Point mutations in a helical minibinder against a SnoaL-like protein

Target, a bacterial SnoaL-like domain-containing protein: MKKIASLLCLAAVFACNNPKADTNTKPESTATSANEKLVKQYFEHFNNHDWQKMAAMYAEPADFKDPSLGPGIVKQTRKQIADKYTELQEVLTDVHDSVVQVYPSGEKNIIVEFVSTGTAPDGSKFELPICTVFTIENGLIVKDFTYYDNFEE

Starting minibinder, 90 residues: MEEEKRELRRLLIRLRRAALADPNRSNPGAAFVLLKEIYVNIREENNFEGVESNLRVIREAFAGSPAVQELAEELLRLARRIIEKQRRAQ

Modelled complex:
């Protein structure tokens, strides 16, 4: 029952509607709030290694930019996405993404800083700081642009 | 030793490019993990036995790529020479 009180807090934000006030915090759009929840759900599926549920969150196909896929933008189907992470798990059986920070940007974009970890085949700890820009349209991830140090020189 | 490490890193960059260019690769994320761990072995750890171990996994994963096989074998030969030099110095 106490969780319903959060809806009233959103309504209170509207009650601060004074046009002469120095600053008003605009309520977040329903789409932006839904997109943040979608990204949170993405990392829940990732960390449960539920690659089928994770891949279903993407448009069919979606645009990827990721150093592991080569240069430029590459279209991926849901099957290709699920297969890629199934294969990653074969090398990093304990792969885990720890979210550091989430930045909403405009109506469609969610930027996430996270650290991907796991146990490498030589027994050492794999650790990779990553930044991903998700573009979300109509409740589906349409772009997944991922950036990390890929040891070029 | 530093010249040999520099040559290992140059070979690794070429190996990475060959692996990414392989049209039949099935393991793009897995390949990146292995190649990054080899880079860390060389650059940060001086762990040339780790280089050897991770290269064996890459050779199995890219068995159908002559370019990857040739570069991996070259890296293996150099890593083994470094290991042997270290053993003789002990």
């Amino acid at each position: 029952m106490k969780k319903i009180a959060s809806l009233l807090c959103l309504a209170a934000v509207f009650a601060c509607n004074n046009p002469k006030a120095d600053t008003n915090t605009k309520p977040e759009s329903t789409a932006t709030s839904a997109n943040e929840k979608l990204v949170k759900q993405y990392f829940e599926h990732f960390n449960n290694h539920d690659w089928q549920k994770m891949a279903a969150m993407y448009a069919e196909p979606a645009d990827f930019k990721d150093p592991s896929l080569g240069p430029g933008i590459v279209k991926q189907t849901r099957k290709q996405i699920a297969d890629k992470y199934t294969e990653l798990q074969e090398v990093l059986t304990d792969v885990h993404d720890s979210v550091v920070q989430v930045y909403p940007s405009g109506e469609k974009n969610i930027i996430v800083e996270f650290v991907s970890t796991g146990t490498a085949p030589d027994g050492s700890k794999f650790e990779l700081p990553i930044c991903t820009v998700f573009t979300i349209e109509n409740g589906l991830i349409v772009k997944d642009f991922t950036y990390y140090d890929n040891f070029e020189e | 030793m530093e010249e040999e490490k520099r040559e290992l890193r140059r070979l690794l960059i070429r190996l990475r490019r060959a692996a990414l260019a392989d049209p039949n690769r099935s393991n793009p994320g897995a390949a990146f993990v292995l190649l990054k761990e080899i880079y860390v072995n060389i650059r940060e750890e001086n762990n040339f036995e780790g280089v050897e171990s991770n290269l064996r996994v890459i050779r199995e994963a890219f068995a159908g790529s002559p370019a990857v096989q040739e570069l991996a074998e070259e890296l293996l030969r150099l890593a083994r020479r470094i290991i042997e030099k270290q053993r003789r110095a002990q």

The site on the target combined a helix running through Asp83, Lys84, Glu87, Leu88, Glu90 and Val91 with strands carrying Ala120, Ser124, Lys125, Phe126 and Leu128. Loops supplied Pro67 to Gly70, Leu92, Pro121, Asp122 and the stretch from Tyr148 to Glu153. The surface thus mixed hydrophobic side chains with many acidic ones.

All structures and binding outcomes here were computed predictions, not measurements. Each mutant was made from the current lead, initially the starting design, and compared with it.

Mutant 1. If Asn54Asp was made, binding to the target was likely to be poorer. Position 54 lay in helix 3 of the binder. Neither the starting design nor the mutant could be placed reliably on the target, so no contacts were available to explain the result. The mutation replaced a neutral amide with a carboxylate of similar size, and an extra negative charge may have been unwelcome at so acidic a site. Asn54 was kept.

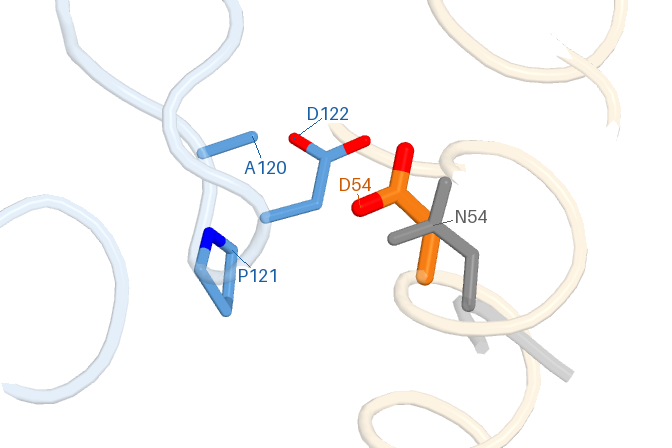
Asn54Asp, with the old side chain in gray, the new one in orange, and target Ala120, Pro121 and Asp122 in blue. Each close-up shows one of several predicted models, with close polar atoms joined by dashes; the description keeps to bonds found in a majority of the models.

Mutant 2. For the Phe32Ile variant, binding probably deteriorated. This mutation in binder helix 2 exchanged a broad aromatic ring for a smaller, branched side chain. The position of the binder was again uncertain both before and after, which left the cause open. Isoleucine offers less surface for packing and has a shorter reach, either of which could have mattered. The starting design remained the current lead.

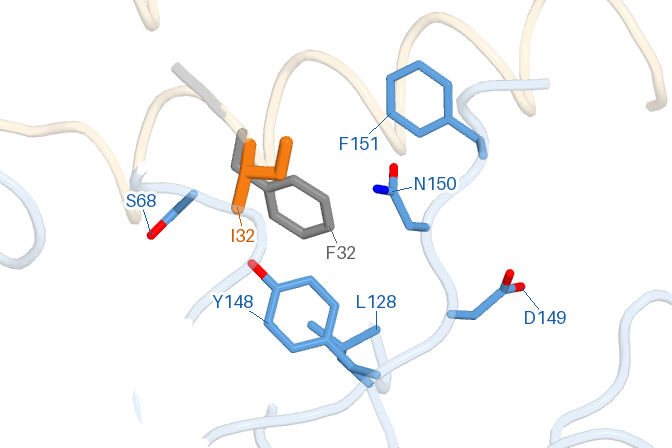
Phe32Ile, shown with target Ser68, Leu128 and Tyr148 to Phe151.

Mutant 3. With Ser53Ile in place, predicted binding was stronger than for the current lead. The binder now took up a well-defined position, in which Ile53 of helix 3 rested against target Pro121 and Asp122. A proline ring presents a nonpolar surface that isoleucine can cover much better than a small, polar serine. That contact plausibly helped to seat the binder, although there was no dependable earlier complex for comparison. Ser53Ile was carried forward.

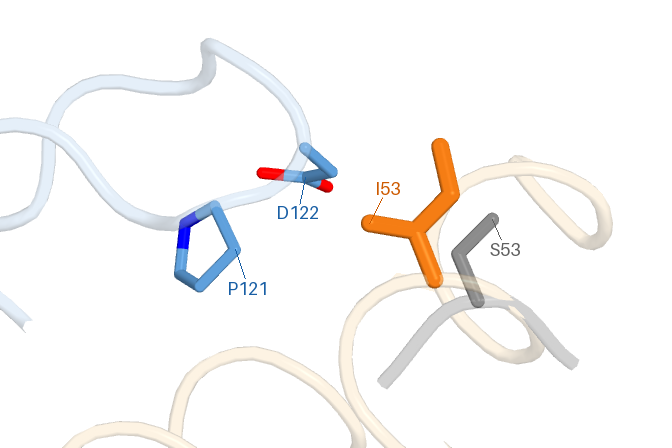
Ser53Ile beside target Pro121 and Asp122.

Mutant 4. If Asn27Phe was introduced, binding was likely to be comparable. In binder helix 2, Asn27 had lain against target Glu87 and hydrogen-bonded to its backbone, whereas Phe27 found no lasting partner. Elsewhere, binder Asn47 gained a hydrogen bond to target Asp122, and binder Glu37 lost one to target Ser124. Either the Asn27 contacts contributed little or the changes offset one another. The mutation was not retained.

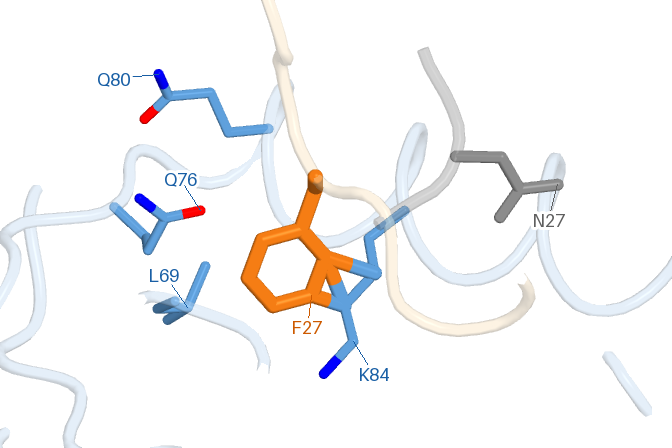
Asn27Phe, with the earlier binder superimposed on the new pose, and target Leu69, Gln76, Gln80 and Lys84.

Mutant 5. For the Gly29Trp variant, binding probably persisted about unchanged. Gly29 in binder helix 2 had only grazed target Ser68, Lys84 and Leu88. The much larger tryptophan pressed against target Lys84, Tyr85 and Leu88. Binder Asn27 also gained a hydrogen bond to the backbone of target Lys84, and binder Lys36 reached target Phe151, but binder Glu45 came close to the similarly charged target Asp122. That repulsion, or the cost of accommodating the indole, may have cancelled the benefit of the added packing. Gly29 stayed.

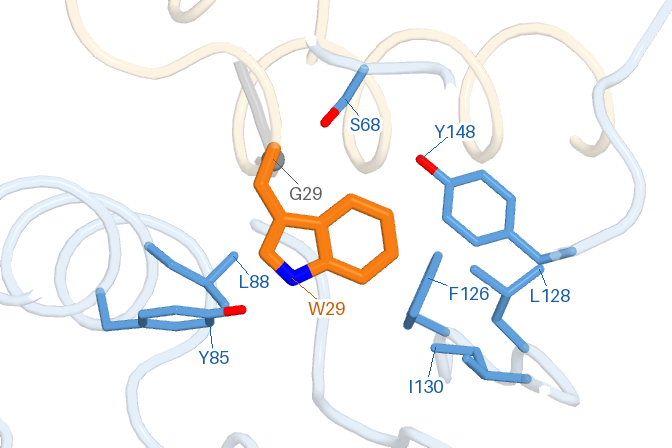
Gly29Trp among target Ser68, Tyr85, Leu88, Phe126, Leu128, Ile130 and Tyr148.

Mutant 6. With Ala61Lys in place, modelled binding was far stronger than for the current lead. Ala61 in binder helix 3 had made no consistent contact, while the long, positively charged lysine formed a salt bridge with target Glu90. Packing shifted as well: binder Phe32, Val33 and Lys36 gained contacts with target Leu128, Val91 and Phe126, respectively. Binder Leu12 and Leu35 left target Phe151, and binder Phe32 left target Ser68. A complementary charge at the acidic target helix probably anchored helix 3 and may have settled helix 2 onto the hydrophobic surface. Ala61Lys joined Ser53Ile in the current lead.

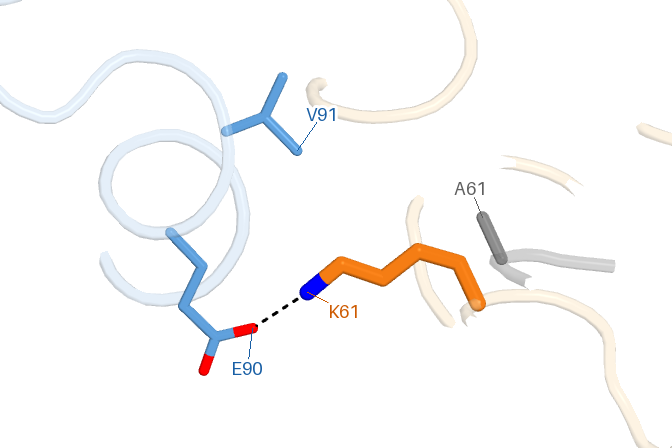
Ala61Lys with target Glu90 and Val91.

Mutant 7. If Arg16Val was made, binding was likely to be far poorer. From binder helix 1, Arg16 had formed a hydrogen bond with target Asn150 and a salt bridge with target Glu152. Valine could supply neither and simply leaned on target Phe151. Binder Phe32 moved from target Leu128 back to Ser68, and binder Val33 lost target Val91. New contacts from binder Leu35 to target Phe151 and from binder Asn47 to target Asp122 did not make up the difference. This polar, acidic end of the target appeared to need a long hydrogen-bond donor, and Arg16 was kept.

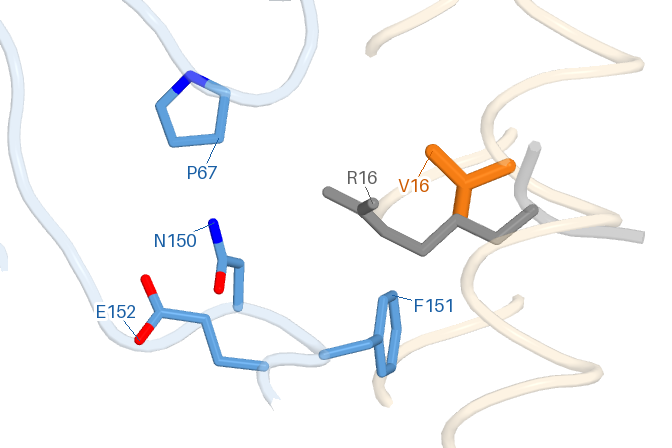
Arg16Val alongside target Pro67, Asn150, Phe151 and Glu152.

Mutant 8. For the Ser26Ala variant, binding probably stayed much as it was. Both serine and alanine at this position in binder helix 2 made only glancing contact with target Glu87. A hydrogen bond appeared between binder Asn47 and target Asp122, without evident benefit. The serine hydroxyl seemed to be doing little at the interface, so its removal cost little. The current lead was unchanged.

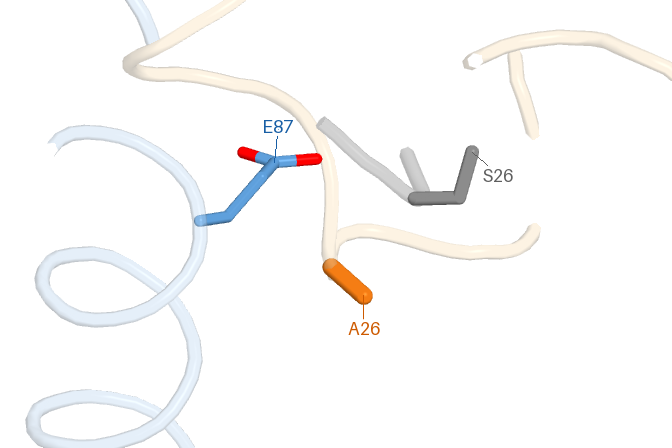
Ser26Ala near target Glu87.

Mutant 9. With Tyr39Lys in place, expected binding was about the same as for the current lead. Tyr39 in binder helix 2 had packed against target Phe151 and Glu153, while lysine instead donated a hydrogen bond to the backbone of Phe151. Binder Val33 lost its contact with target Val91, but binder Glu37 also moved away from the negative charge of target Asp122. The result looked like an even exchange of interactions, and Tyr39 was left in place.

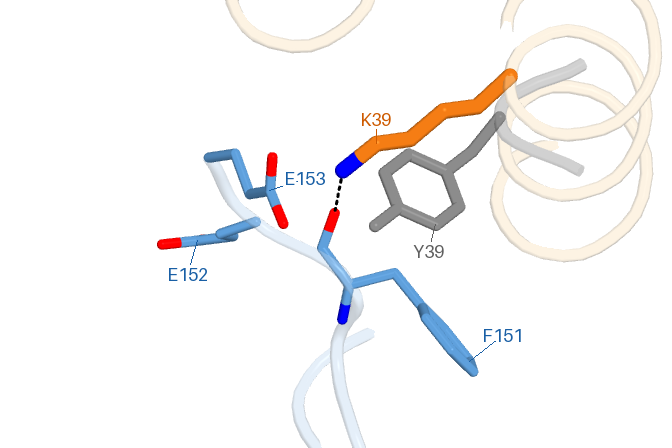
Tyr39Lys with target Phe151, Glu152 and Glu153.

Mutant 10. If Leu34Trp was introduced, binding was likely to be much poorer. Leu34 in binder helix 2 had nestled against target Val91 and Pro121, bridging the helix and a loop. With tryptophan there, the binder no longer had a reliable placement, so its new contacts could not be read. The simplest inference was that a space suited to leucine could not hold a bulky, rigid indole. Leu34 was retained.

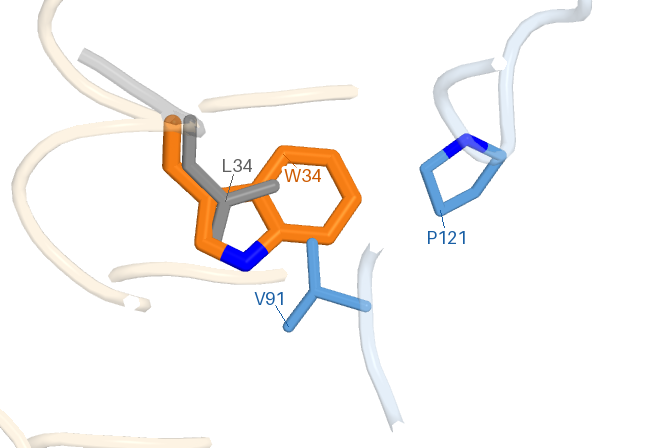
Leu34Trp with target Val91 and Pro121.

Mutant 11. For the Glu37Leu variant, binding probably weakened. Glu37 in binder helix 2 had lain against target Ala120 and Phe126 and hydrogen-bonded to target Ser124, while holding its negative charge near target Asp122. Leucine preserved the packing and removed the repulsion, but gave up the hydrogen bond. Binder Leu12 and Ile13 gained contact with target Phe151, and binder Arg16 bonded to the backbone of target Pro67. However, binder Ala30 and Val33 lost target Val91, and binder Phe32 lost target Asn150. The polar tip at position 37 may therefore have helped hold helix 2 in register. The mutation was dropped.

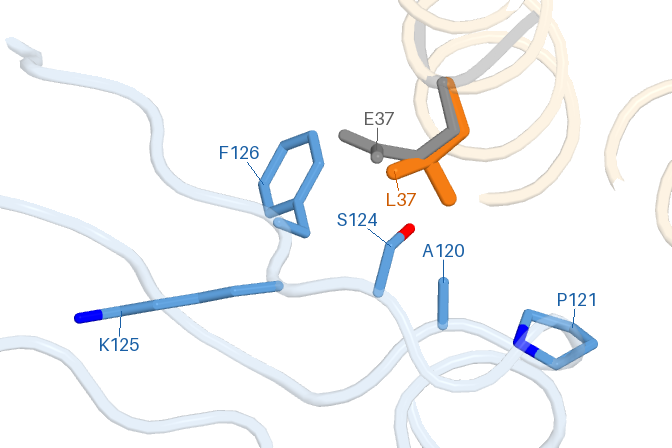
Glu37Leu among target Ala120, Pro121, Ser124, Lys125 and Phe126.

Mutant 12. With Glu37Gln in place, computed binding was stronger than for the current lead. Glutamine kept both the packing against target Ala120 and Phe126 and the hydrogen bond to target Ser124, without placing a negative charge beside target Asp122. Its amide, which can donate as well as accept, added a hydrogen bond to the backbone of target Lys125. Binder Leu35 also regained target Phe151. Taken with the leucine mutant, this suggested that removing the charge helped provided hydrogen bonding was preserved. The current lead became Glu37Gln + Ser53Ile + Ala61Lys.

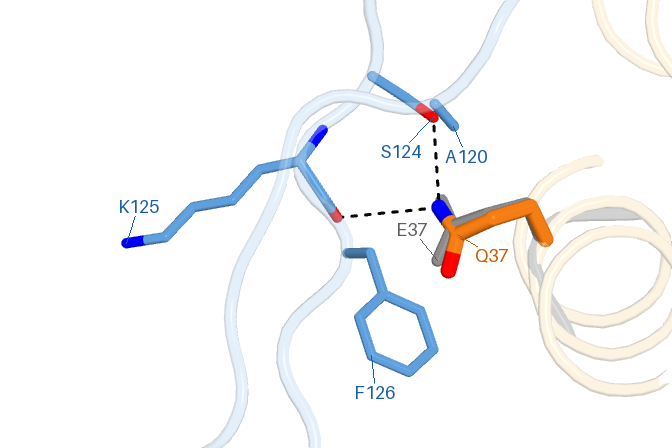
Glu37Gln beside target Ala120, Ser124, Lys125 and Phe126.

Mutant 13. If Pro28Gly was made, binding was likely to be better. Pro28, early in binder helix 2, had sat against target Ser68, Leu69 and Lys84, whereas glycine merely brushed Ser68. The gains lay elsewhere: binder Arg25 met target Val74, binder Ser26 met target Asp83, and binder Lys61 added a salt bridge with target Glu87. Binder Arg16 lost its salt bridge with target Glu152, and binder Asn27 no longer packed against target Glu87. Removing the rigid ring may have let the neighboring residues settle more favorably. Pro28Gly was carried forward.

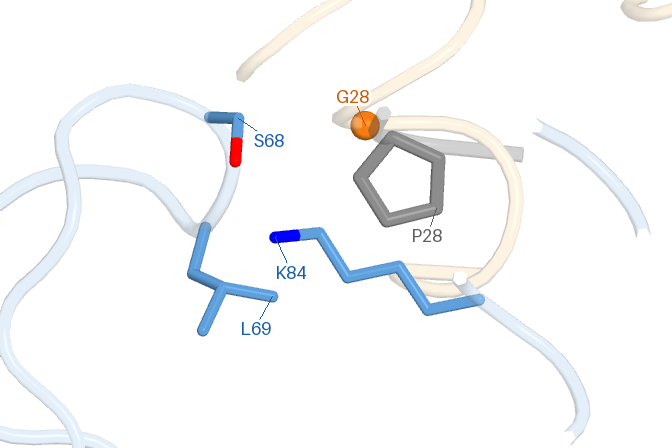
Pro28Gly with target Ser68, Leu69 and Lys84.

Mutant 14. For the Ile13Arg variant, binding probably remained about the same. Ile13 in binder helix 1 had no persistent contact with the target, and arginine scarcely reached target Glu153. No salt bridge formed, perhaps because that last residue of the target chain was mobile and exposed to water. Positive charge in the general vicinity of an acidic residue was apparently not enough. Ile13 stayed.

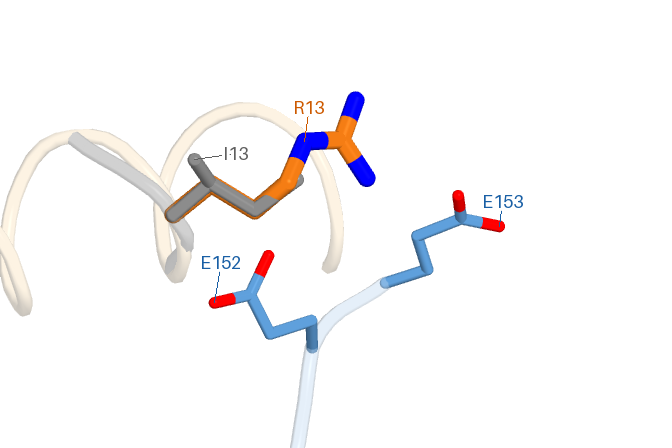
Ile13Arg shown with target Glu152 and Glu153.

Mutant 15. With Ile53Tyr in place, predicted binding was weaker than for the current lead. Tyrosine in binder helix 3 contacted the same target residues as isoleucine, Pro121 and Asp122, so the local contacts did not explain the loss. Farther away, binder Arg9 gained packing against target Phe151 and hydrogen bonds to the backbones of Phe151 and Glu152. Meanwhile, binder Arg16, Leu20 and Arg25 lost their packing against target Phe151, Ser68 and Val74, respectively. The larger ring may have nudged the whole binder into a less favorable position. Ile53 was kept.

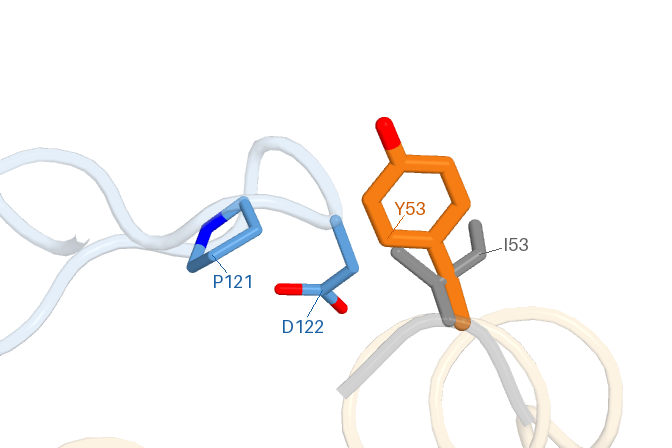
Ile53Tyr next to target Pro121 and Asp122.

The best design overall was mutant 13, carrying Pro28Gly + Glu37Gln + Ser53Ile + Ala61Lys. It was predicted to bind far better than the starting design, and its interface was modelled with confidence.

Final sequence: MEEEKRELRRLLIRLRRAALADPNRSNGGAAFVLLKQIYVNIREENNFEGVEINLRVIREKFAGSPAVQELAEELLRLARRIIEKQRRAQ

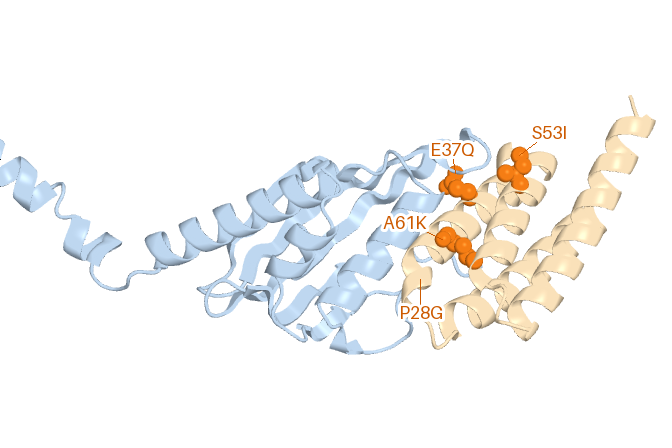
The whole final complex, with the target in pale blue, the binder in pale orange and the side chains that differ from the start as orange spheres.

The predictions favored a binder whose helix 2 covered the hydrophobic part of the site. Binder Phe32 lay against target Leu128, Tyr148, Asn150 and Phe151, binder Val33 against target Leu92 and Phe126, and binder Leu34 against target Val91 and Pro121. Binder Leu35, Lys36 and Tyr39 gathered around target Phe151. Among the residues tried on this helix, the preferences were an aromatic ring at 32, a medium aliphatic side chain at 34, glycine over proline at 28, and a neutral amide at 37 to bond with target Ser124 and the Lys125 backbone.

On the flanking helices, the models favored a compact hydrophobic residue at binder position 53 against target Pro121, a neutral hydrogen-bond donor at 54 for target Asp122, and a positive charge at 61 within reach of target Glu87 and Glu90. They also favored arginine at binder position 16, which in the final design hydrogen-bonded to target Asn150 even without its earlier salt bridge.

The predictions argued against acidic side chains at binder positions 37 and 54 near target Asp122, large aromatics at 34 and 53, isoleucine at 32, and purely hydrophobic replacements at 16 and 37. The mutations tried at binder positions 13, 26, 27, 29 and 39 were tolerated but brought no predicted gain in binding.